# Exploring a nanobody against a bacterial glycosyl transferase

The target is a bacterial family 2 glycosyl transferase.

Target sequence: MEKLTVIIPSKDESHNMEGVLESVKWADEILVVDSFSSDDTVAISRKYTDRILEHEYENSAAQKNWAIPQALHDWILLVDADERVTPELKDEIQQVLSGSPEHEGYWIKRENHFMGKRVKYGGMVGDKVIRLFTKSARYEDRKVHAEVIINGSVGELGGKLKHNSYKDLGHYIGKINRYSRWSAMDKNGSTGYIGFFHVIIKPGFKFFQFYILKRGFLDGFVGLVLASLSAYTILLRYIQMWELRRTKGNS

Starting nanobody, numbered sequentially along the chain: QVQLQESGGGLVQPGGSLRLSCAASGFTFSSYVMSWVRQAPGEGREWVSDISSKGEYTFYADSVKGRFTIARDNVKNTLYLLMDSLKSDDTAVYYCARINLDEDIFSDDGFEHWGQGTQVTVSS

In silico complex, binder last:
């Protein structure tokens, strides 16, 4: 039976740490790699493991590549602090490691959750990531969205990671404000007069696209909220664009 | 491959000035909104400034408005942050970032690529 090290990179994740650590406490080793958190992240982690390393953060790939050689065991499961290992994924990993694993790495699908509910429709399509792999694997030299390079064959697991990117409404509205501002700046040169089409029709069509065409209504109340927020982002883009034009580019 | 490299940091006394640079390669620099973000020891990352792809619009955090100036040179593929009237509170690692405007706000990725950062220390 192959033994498993779970690696959890962390920085100021106190809200998430108990949940992720509970979901992996069955592992042979839990290695937390903390980037000098200022909240209770490290204190919470000590309840679950003595293997807590501190390392200055450069980028996601560099942090993970520094962490992988520190693992005690030959098999690595890499889990971000905002993720949870489902019971089905746990059982499947243990089954793979109980024999001779057929592959050097494994794809794992992520389930997106918003406001505590799984979201399956609209614009929130789950993705897959390689997260179970041999200790010899390394992430590509890319500062964002780096993927692990497997020297060998890659399989796929049926179990899933829960991905909980929603912190609270205030943080989410802040994200909308930033994104709509960036979008306004980007599209200003290709947009003519800002009128009824931009503040009524475009947001309305975005809602219709998300909620009806992409079946967001099948996600219940959360689907309605996401469709409404998606439409609001478009509305806010054009209001901010109008404001930019009126103030001649200064805020 | 996308590369961002910050430079120009250093040690400076309060009231001093620094000019940060970010050399960009591996992408069409003039097509992207760019940002400066900073991280003080033991703190989360703090947004500092944005600049539009053509440089015609700039935005600043309240904490730096009037003291910092963001600029870009789309011929040299370089982003700048001109910092004046520096305070001890400005001590941080400064990063430049490329903004991803892919389809949907539900992606985790507003800031797609980060540089390695450059240290700015303001002390008397």
């Amino acid at each position: 039976m192959e033994k498993l090290t779970v690696i959890i990179p962390s920085k100021d994740e106190s809200h998430n740490m108990e949940g992720v650590l509970e979901s992996v406490k069955w592992a042979d080793e839990i290695l937390v790699v903390d980037s000098f958190s200022s909240d209770d992240t490290v204190a919470i982690s000590r309840k679950y493991t003595d293997r807590i390393l501190e390392h200055e953060y450069e980028n996601s790939a560099a942090q993970k590549n520094w962490a992988i050689p520190q693992a005690l065991h030959d098999w690595i499961l890499l889990v971000d602090a905002d993720e949870r290992v489902t019971p089905e994924l746990k059982d499947e990993i243990q089954q793979v490691l109980s024999g001779s694993p057929e592959h050097e790495g494994y794809w794992i699908k992520r389930e997106n959750h918003f406001m505590g509910k799984r979201v399956k429709y609209g614009g929130m399509v789950g993705d897959k990531v390689i997260r179970l792999f041999t200790k010899s694997a390394r992430y590509e030299d890319r500062k964002v969205h780096a993927e692990v390079i497997i020297n060998g064959s890659v399989g796929e697991l049926g179990g899933k990671l829960k991905h909980n990117s929603y912190k609270d409404l205030g943080h989410y509205i802040g994200k909308i404000n930033r994104y709509s501002r960036w979008s306004a700046m980007d599209k200003n040169g290709s947009t003519g007069y800002i009128g009824f089409f931009h503040v009524i029709i475009k947001p309305g069509f975005k809602f219709f696209q998300f909620y009806i065409l992409k079946r967001g209504f099948l996600d219940g109340f959360v689907g309605l909220v996401l469709a409404s927020l998606s439409a609001y982002t478009i509305l806010l883009r054009y209001i901010q664009m109008w404001e930019l034009r009126r103030t001649k580019g200064n805020s | 491959q996308v590369q961002l490299q910050e430079s120009g940091g250093g040690l400076v006394q309060p009231g001093g000035s620094l000019r940060l640079s970010c050399a960009a390669s591996g992408f069409t620099f003039s097509s992207y909104v760019m940002s400066w973000v900073r991280q003080a020891p033991g703190e989360g990352r703090e947004w500092v400034s944005d600049i539009s792809s053509k440089g015609e619009y700039t935005f600043y955090a309240d904490s730096v408005k009037g003291r910092f100036t963001i600029a870009r040179d789309n011929v040299k593929n370089t982003l700048y942050l001109l910092m004046d009237s520096l305070k001890s509170d400005d001590t941080a690692v400064y990063y430049c970032a490329r903004i991803n405007l892919d389809e949907d706000i539900f992606s985790d990725d507003g800031f797609e690529h980060w540089g390695q950062g450059t240290q700015v220390t303001v002390s008397s």

Every structure here, like every gain, loss or unchanged outcome, is a computational estimate rather than a measurement.

## Variant 1

In the nanobody's CDR3 loop, Leu101 touches target Tyr179, Trp182, Ser183 and Asp186, Asp109 has no steady partner, and Gly110 grazes Trp182. What happens with tryptophan in place of Leu101, glycine in place of Asp109 and leucine in place of Gly110?

Result: These mutations are expected to hurt. No reliable binding pose emerges, so crowding near target Trp182 is only a possible explanation.

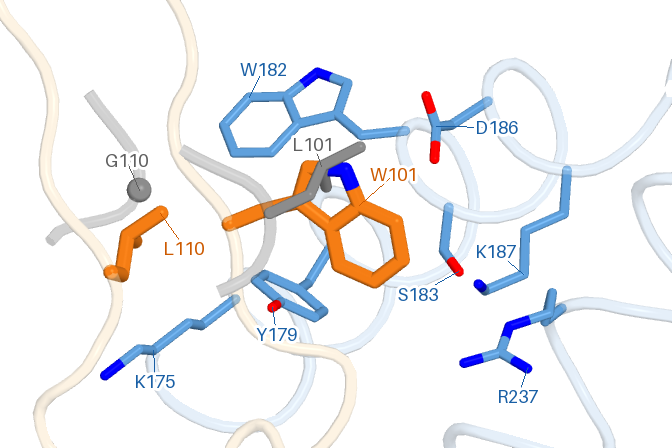
Tryptophan in place of Leu101 and leucine in place of Gly110, overlaid on the earlier pose near target Tyr179 and Trp182 (old side chains gray, new orange, target blue). Throughout, dashed lines are the polar contacts of just the one model drawn; a bond that most other predictions lack is treated as absent in the text.

## Variant 2

Phe59 in CDR2 rests against target Arg181, Met185 and Leu244, while Phe106 in CDR3 meets a largely hydrophobic patch including target Met124, Tyr172 and Leu226. How about methionine in place of Phe59 and tyrosine in place of Phe106?

Result: Little difference is expected, and the starting design stays. Met59 loses target Leu244, while Tyr106 keeps much of its patch and hydrogen-bonds to the target's Leu226 backbone. Gains and losses may cancel.

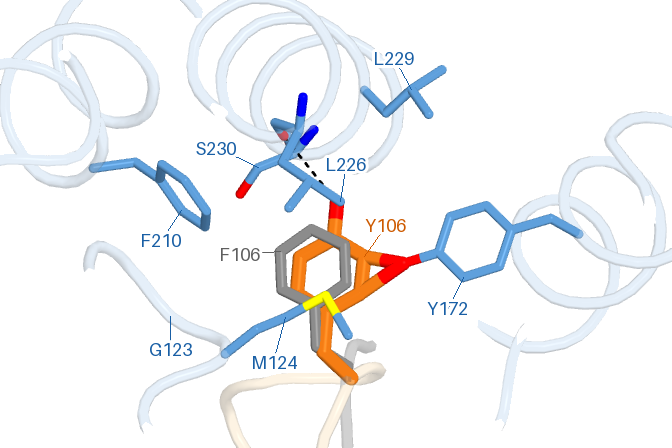
Tyrosine in place of Phe106, near target Met124, Tyr172 and Leu226.

## Variant 3

CDR3's Glu103 brushes target Tyr179, and its neighbor Ile105 contacts target Lys175, Ile176 and Tyr179. What would leucine in place of Glu103 and proline in place of Ile105 do?

Result: The pair is expected to help and is carried forward. Leu103 remains peripheral and Pro105 loses target Ile176, so contacts do not explain the gain. Proline may steady the loop, or removing a charge may matter.

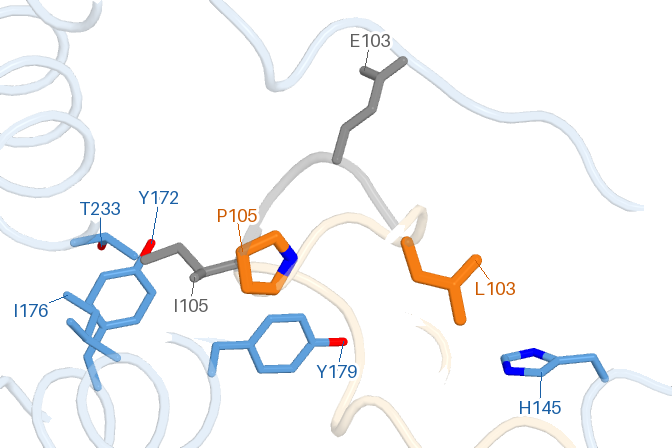
Leucine in place of Glu103 and proline in place of Ile105, near target Ile176 and Tyr179.

## Variant 4

Ser35 in CDR1 scarcely reaches target Trp182, and Glu56 in CDR2 skims target Asn188 and Lys248. What follows from phenylalanine in place of Ser35 and glutamine in place of Glu56?

Result: This is expected to hurt badly, and the nanobody cannot be confidently placed. The ring may not fit serine's space, or a useful attraction to target Lys248 may vanish.

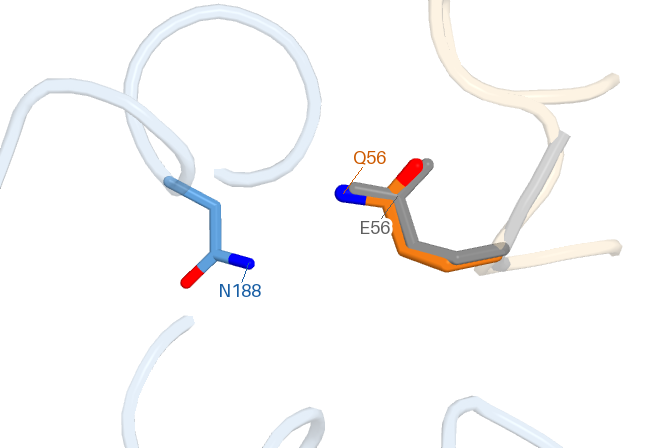
Glutamine in place of Glu56, overlaid on the earlier pose near target Asn188.

## Variant 5

In CDR2, Asp50 forms a salt bridge with target Arg181 and a hydrogen bond with Trp182. Nanobody Tyr57 hydrogen-bonds to target Asn188. How does the design fare with leucine in place of Asp50 and isoleucine in place of Tyr57?

Result: Together they are expected to hurt severely, leaving no dependable pose. Leucine cannot supply aspartate's polar bonds, a plausible cause that this pairing does not isolate.

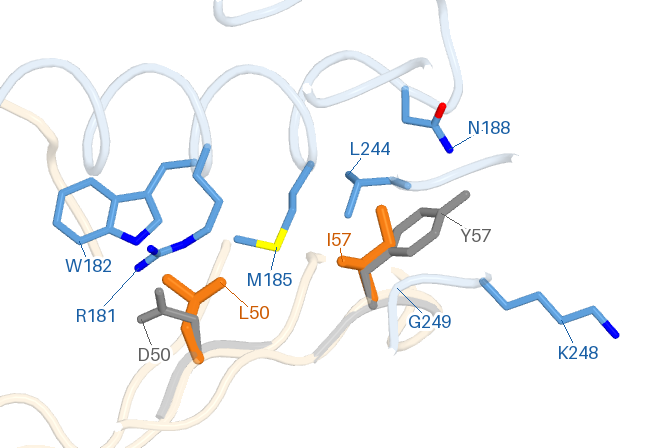
Leucine in place of Asp50 and isoleucine in place of Tyr57, overlaid on the earlier pose near target Arg181 and Asn188.

## Variant 6

The nanobody's Phe106 lies against target Met124, Tyr172 and Leu226, and its Gly110 backbone hydrogen-bonds to target Tyr179. What about aspartate in place of Phe106 and leucine in place of Gly110?

Result: The variant is expected to hurt. Asp106 hydrogen-bonds to target Ser165 but abandons Met124 and Leu226, while Leu110 meets target Tyr179 and Trp182. A carboxylate probably suits the hydrophobic patch poorly.

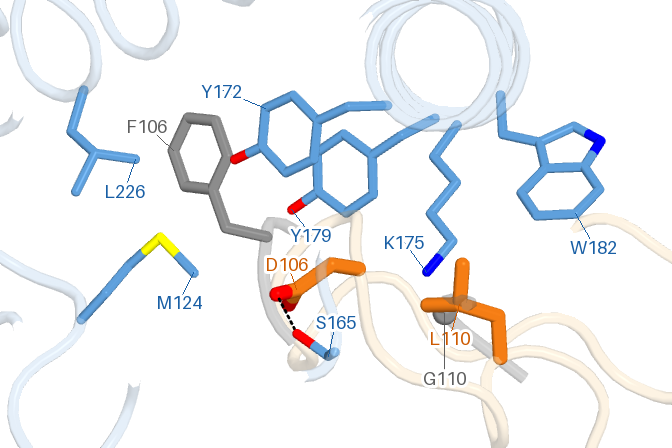
Aspartate in place of Phe106 and leucine in place of Gly110, near target Met124, Ser165 and Tyr179.

## Variant 7

CDR2's Ser52 touches target Met185; in CDR3, Phe106 occupies its hydrophobic patch and Glu112 grazes target Val144. What comes of phenylalanine in place of Ser52, lysine in place of Phe106 and leucine in place of Glu112?

Result: Expect this combination to hurt greatly. Without a trustworthy pose, excess bulk at 52 and charge at 106 are only suspects.

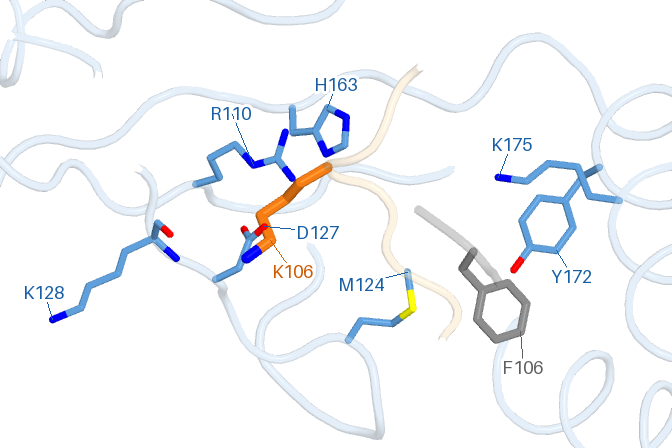
Lysine in place of Phe106, overlaid on the earlier pose near target Met124 and Tyr172.

## Variant 8

Nanobody Phe59 contacts target Arg181, Met185, Leu244 and Ser251, and Gly110 still bonds to target Tyr179. What changes with tryptophan in place of Phe59 and methionine in place of Gly110?

Result: The expected effect is neutral, and neither is kept. Trp59 loses target Met185, while Met110 trades the backbone bond for packing against target Arg178, Tyr179 and Trp182, apparently an even exchange overall.

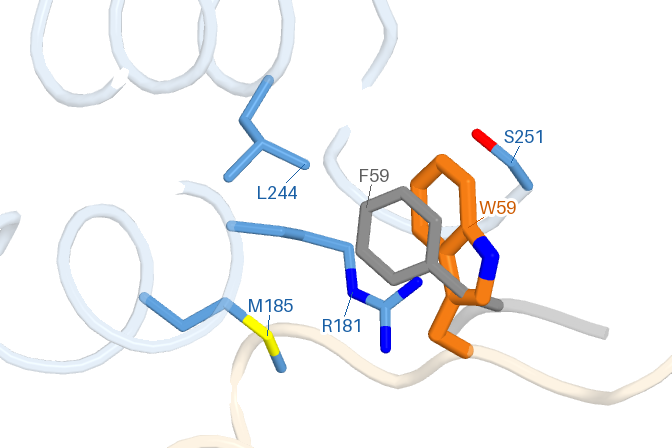
Tryptophan in place of Phe59, near target Arg181, Met185 and Leu244.

## Variant 9

CDR3's Ile99 and Phe111 both lean on target Trp182. What would you predict for valine in place of Ile99 and tyrosine in place of Phe111?

Result: Expected to help, this becomes the best design so far. Both residues still touch Trp182, Tyr111 adds a backbone hydrogen bond to target His145, and nanobody Leu103 reaches target Lys175 and Thr233. These conservative mutations may let the loop settle better.

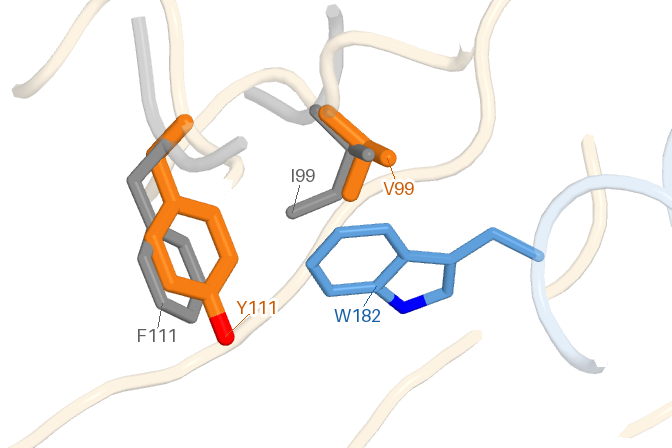
Valine in place of Ile99 and tyrosine in place of Phe111, beside target Trp182.

## Variant 10

CDR1's Val33 touches target Trp182 and Met185. In CDR3, Leu103 meets target Lys175, Tyr179 and Thr233, and Phe106 now sits around target Phe114 and Met124. How about histidine in place of Val33, lysine in place of Leu103 and asparagine in place of Phe106?

Result: The trio is expected to hurt considerably. The pose shifts and His33 hydrogen-bonds to target Asp186, but Lys103 and Asn106 give up packing. Lost hydrophobic contact probably outweighs the new bond.

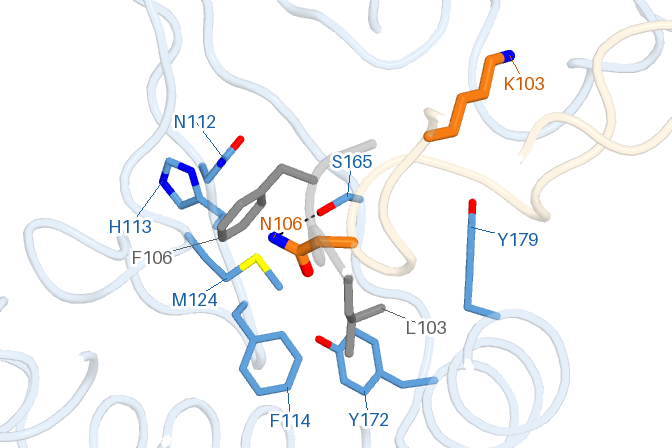
Lysine in place of Leu103 and asparagine in place of Phe106, near target Phe114, Met124 and Tyr179.

## Variant 11

Nanobody Tyr57 bonds to target Asn188 and lies along Met185, Leu244, Lys248 and Gly249. In CDR3, Ser107's backbone bonds to target Lys175, and Glu112 brushes target His145. What happens with isoleucine in place of Tyr57, tyrosine in place of Ser107 and aspartate in place of Glu112?

Result: This set is expected to help, and all three are retained. In a shifted pose, Ile57 contacts target Met185, Asn188 and Leu244, while Asp112 stays peripheral. Tyr107 hydrogen-bonds to target Asn112 and rests against His163, perhaps usefully extending the interface. Ile57 being tolerated here points toward Leu50 as the problem in variant 5.

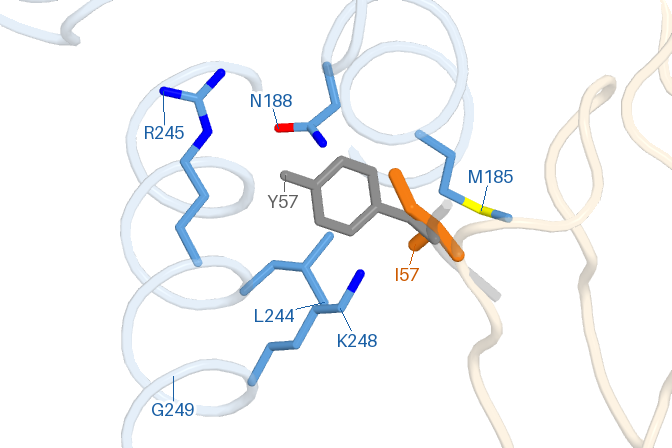
Isoleucine in place of Tyr57, near target Met185, Asn188 and Leu244.

## Variant 12

The nanobody's Val99 and Tyr111 both contact target Trp182. What would tyrosine in place of Val99 and isoleucine in place of Tyr111 bring?

Result: They are expected to hurt sharply, and no convincing pose is found. The space around Trp182 may require the aliphatic residue at 99 and the ring at 111.

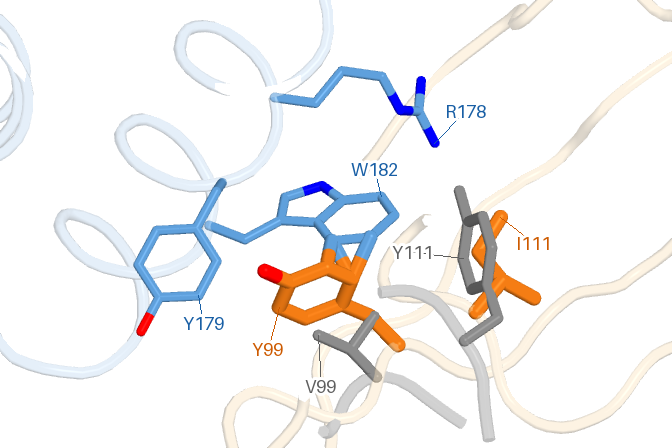
Tyrosine in place of Val99 and isoleucine in place of Tyr111, overlaid on the earlier pose near target Trp182.

## Variant 13

Nanobody Ile57 touches target Met185, Asn188 and Leu244, and Asp109's backbone bonds to target Arg178. How do phenylalanine in place of Ile57 and tryptophan in place of Asp109 fare?

Result: This pairing is expected to hurt a great deal. The pose moves, and although Phe57 adds target Lys248 and Gly249, Trp109 loses the backbone bond. Either ring may force a poorer overall fit.

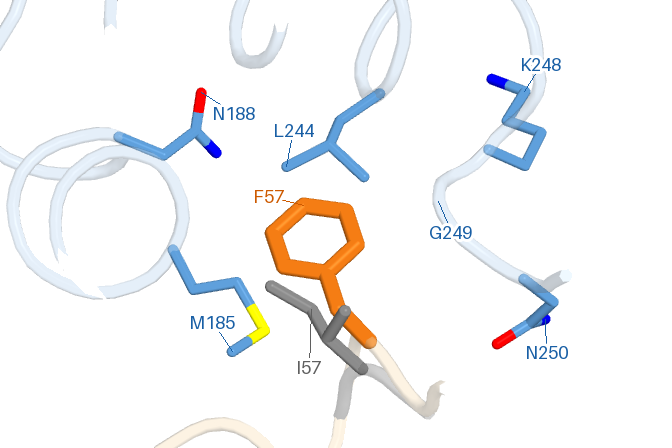
Phenylalanine in place of Ile57, near target Leu244, Lys248 and Gly249.

## Variant 14

Nanobody Val33 contacts target Met185, while Pro105 touches target Tyr179 and bonds through its backbone to Lys175. What about isoleucine in place of Val33 and valine in place of Pro105?

Result: The two are expected to help and join the best design so far. Ile33 adds target Trp182; Val105 keeps the bond and gains packing with target Tyr172, Lys175 and Ile176. These branched side chains plausibly fill gaps along the target helix.

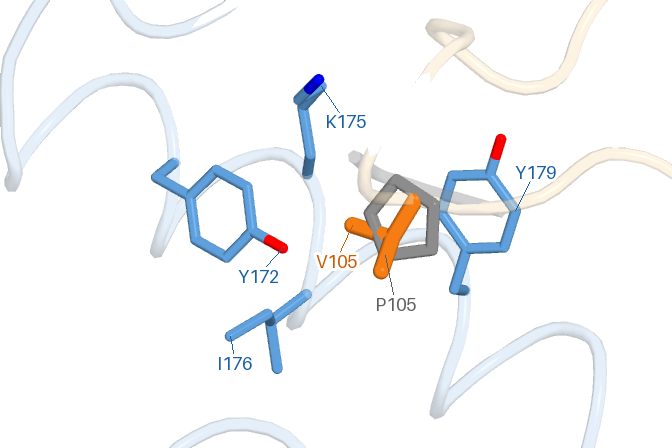
Valine in place of Pro105, near target Tyr172, Lys175, Ile176 and Tyr179.

## Variant 15

In CDR2, Ile51 hardly reaches target Met185, whereas Phe59 presses against target Arg181 and Met185. What do tryptophan in place of Ile51 and glutamate in place of Phe59 do?

Result: They are expected to hurt substantially. Trp51 gains no contact, and Glu59 exchanges target Met185 for Leu244 without forming a salt bridge to Arg181. Lost hydrophobic cover or crowding within the nanobody could be responsible.

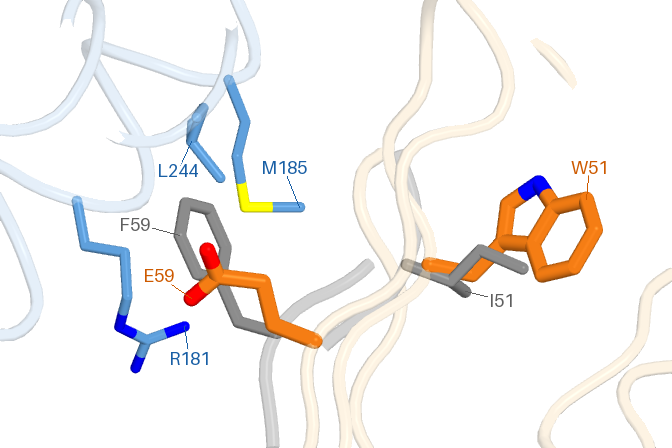
Tryptophan in place of Ile51 and glutamate in place of Phe59, near target Arg181 and Met185.

## Variant 16

Nanobody Asp50 pairs with target Arg181, Leu103 touches target Val144, and Phe106 nestles among target Asn112, Phe114, Met124 and Leu226. What follows from tyrosine in place of Asp50, methionine in place of Leu103 and isoleucine in place of Phe106?

Result: This variant is expected to hurt heavily. In an altered pose, Tyr50 hydrogen-bonds to Arg181, Met103 moves to target Tyr179, and Ile106 relocates to the helix around target Ile176. Losing the salt bridge and the aromatic anchor may both contribute.

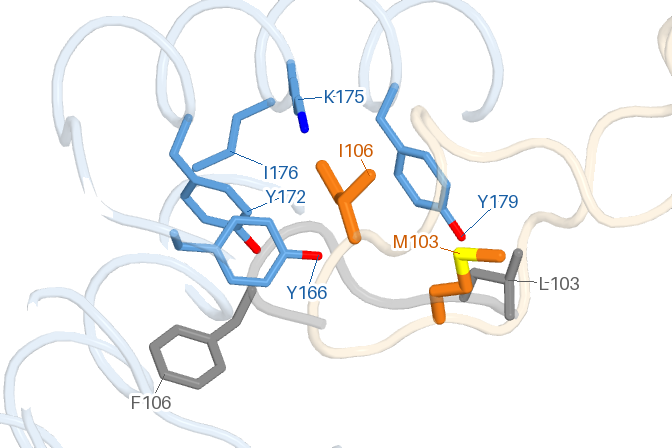
Methionine in place of Leu103 and isoleucine in place of Phe106 near target Ile176 and Tyr179, with the old binder overlaid on the new pose.

## Variant 17

In CDR3, Asn100 just grazes target Val144, while Leu103 sits against it. What happens with aspartate in place of both Asn100 and Leu103?

Result: The mutations are expected to hurt markedly. Asp100 has no steady partner, and Asp103 only brushes target Tyr179. Extra negative charge may distort an already acidic loop.

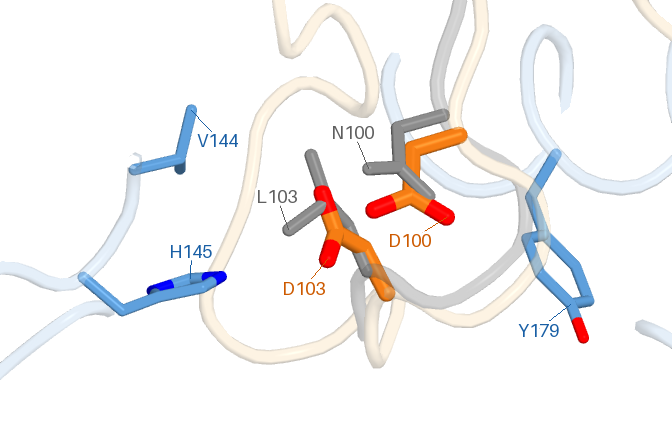
Aspartate in place of Asn100 and Leu103, near target Val144 and Tyr179.

## What the target wants

The best design overall is variant 14, predicted to be far better than the start, with a confidently modelled interface. It accumulates the mutations of variants 3, 9, 11 and 14, with valine superseding proline at 105.

Final sequence: QVQLQESGGGLVQPGGSLRLSCAASGFTFSSYIMSWVRQAPGEGREWVSDISSKGEITFYADSVKGRFTIARDNVKNTLYLLMDSLKSDDTAVYYCARVNLDLDVFYDDGYDHWGQGTQVTVSS

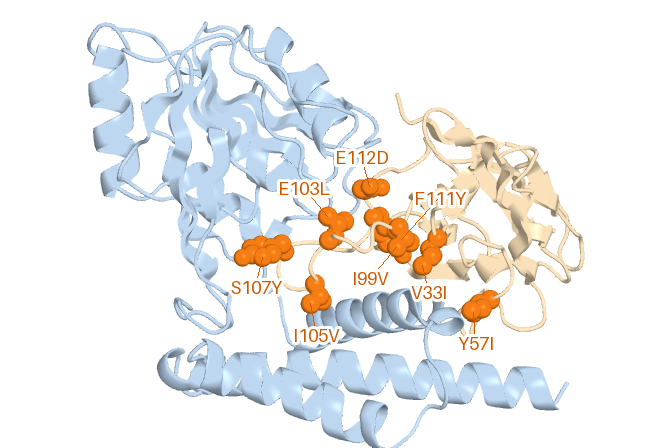
The final complex, with the target pale blue, the nanobody pale orange and side chains that differ from the start as orange spheres.

Because mutations always come in groups, individual preferences are inferences. The predictions favor hydrophobic cover along the target helix: nanobody Val105 beside target Tyr179, nanobody Ile33, Val99, Leu101 and Tyr111 around target Trp182, and nanobody Ile57 and Phe59 over target Met185. They also favor Asp50 paired with target Arg181, an aromatic ring at 106 against target Met124, leucine at 103, and Tyr107 reaching target Asn112.

They argue against removing that salt bridge, placing charged or small polar residues at nanobody positions 103 and 106, and forcing large rings into positions 35, 52, 99 or 109.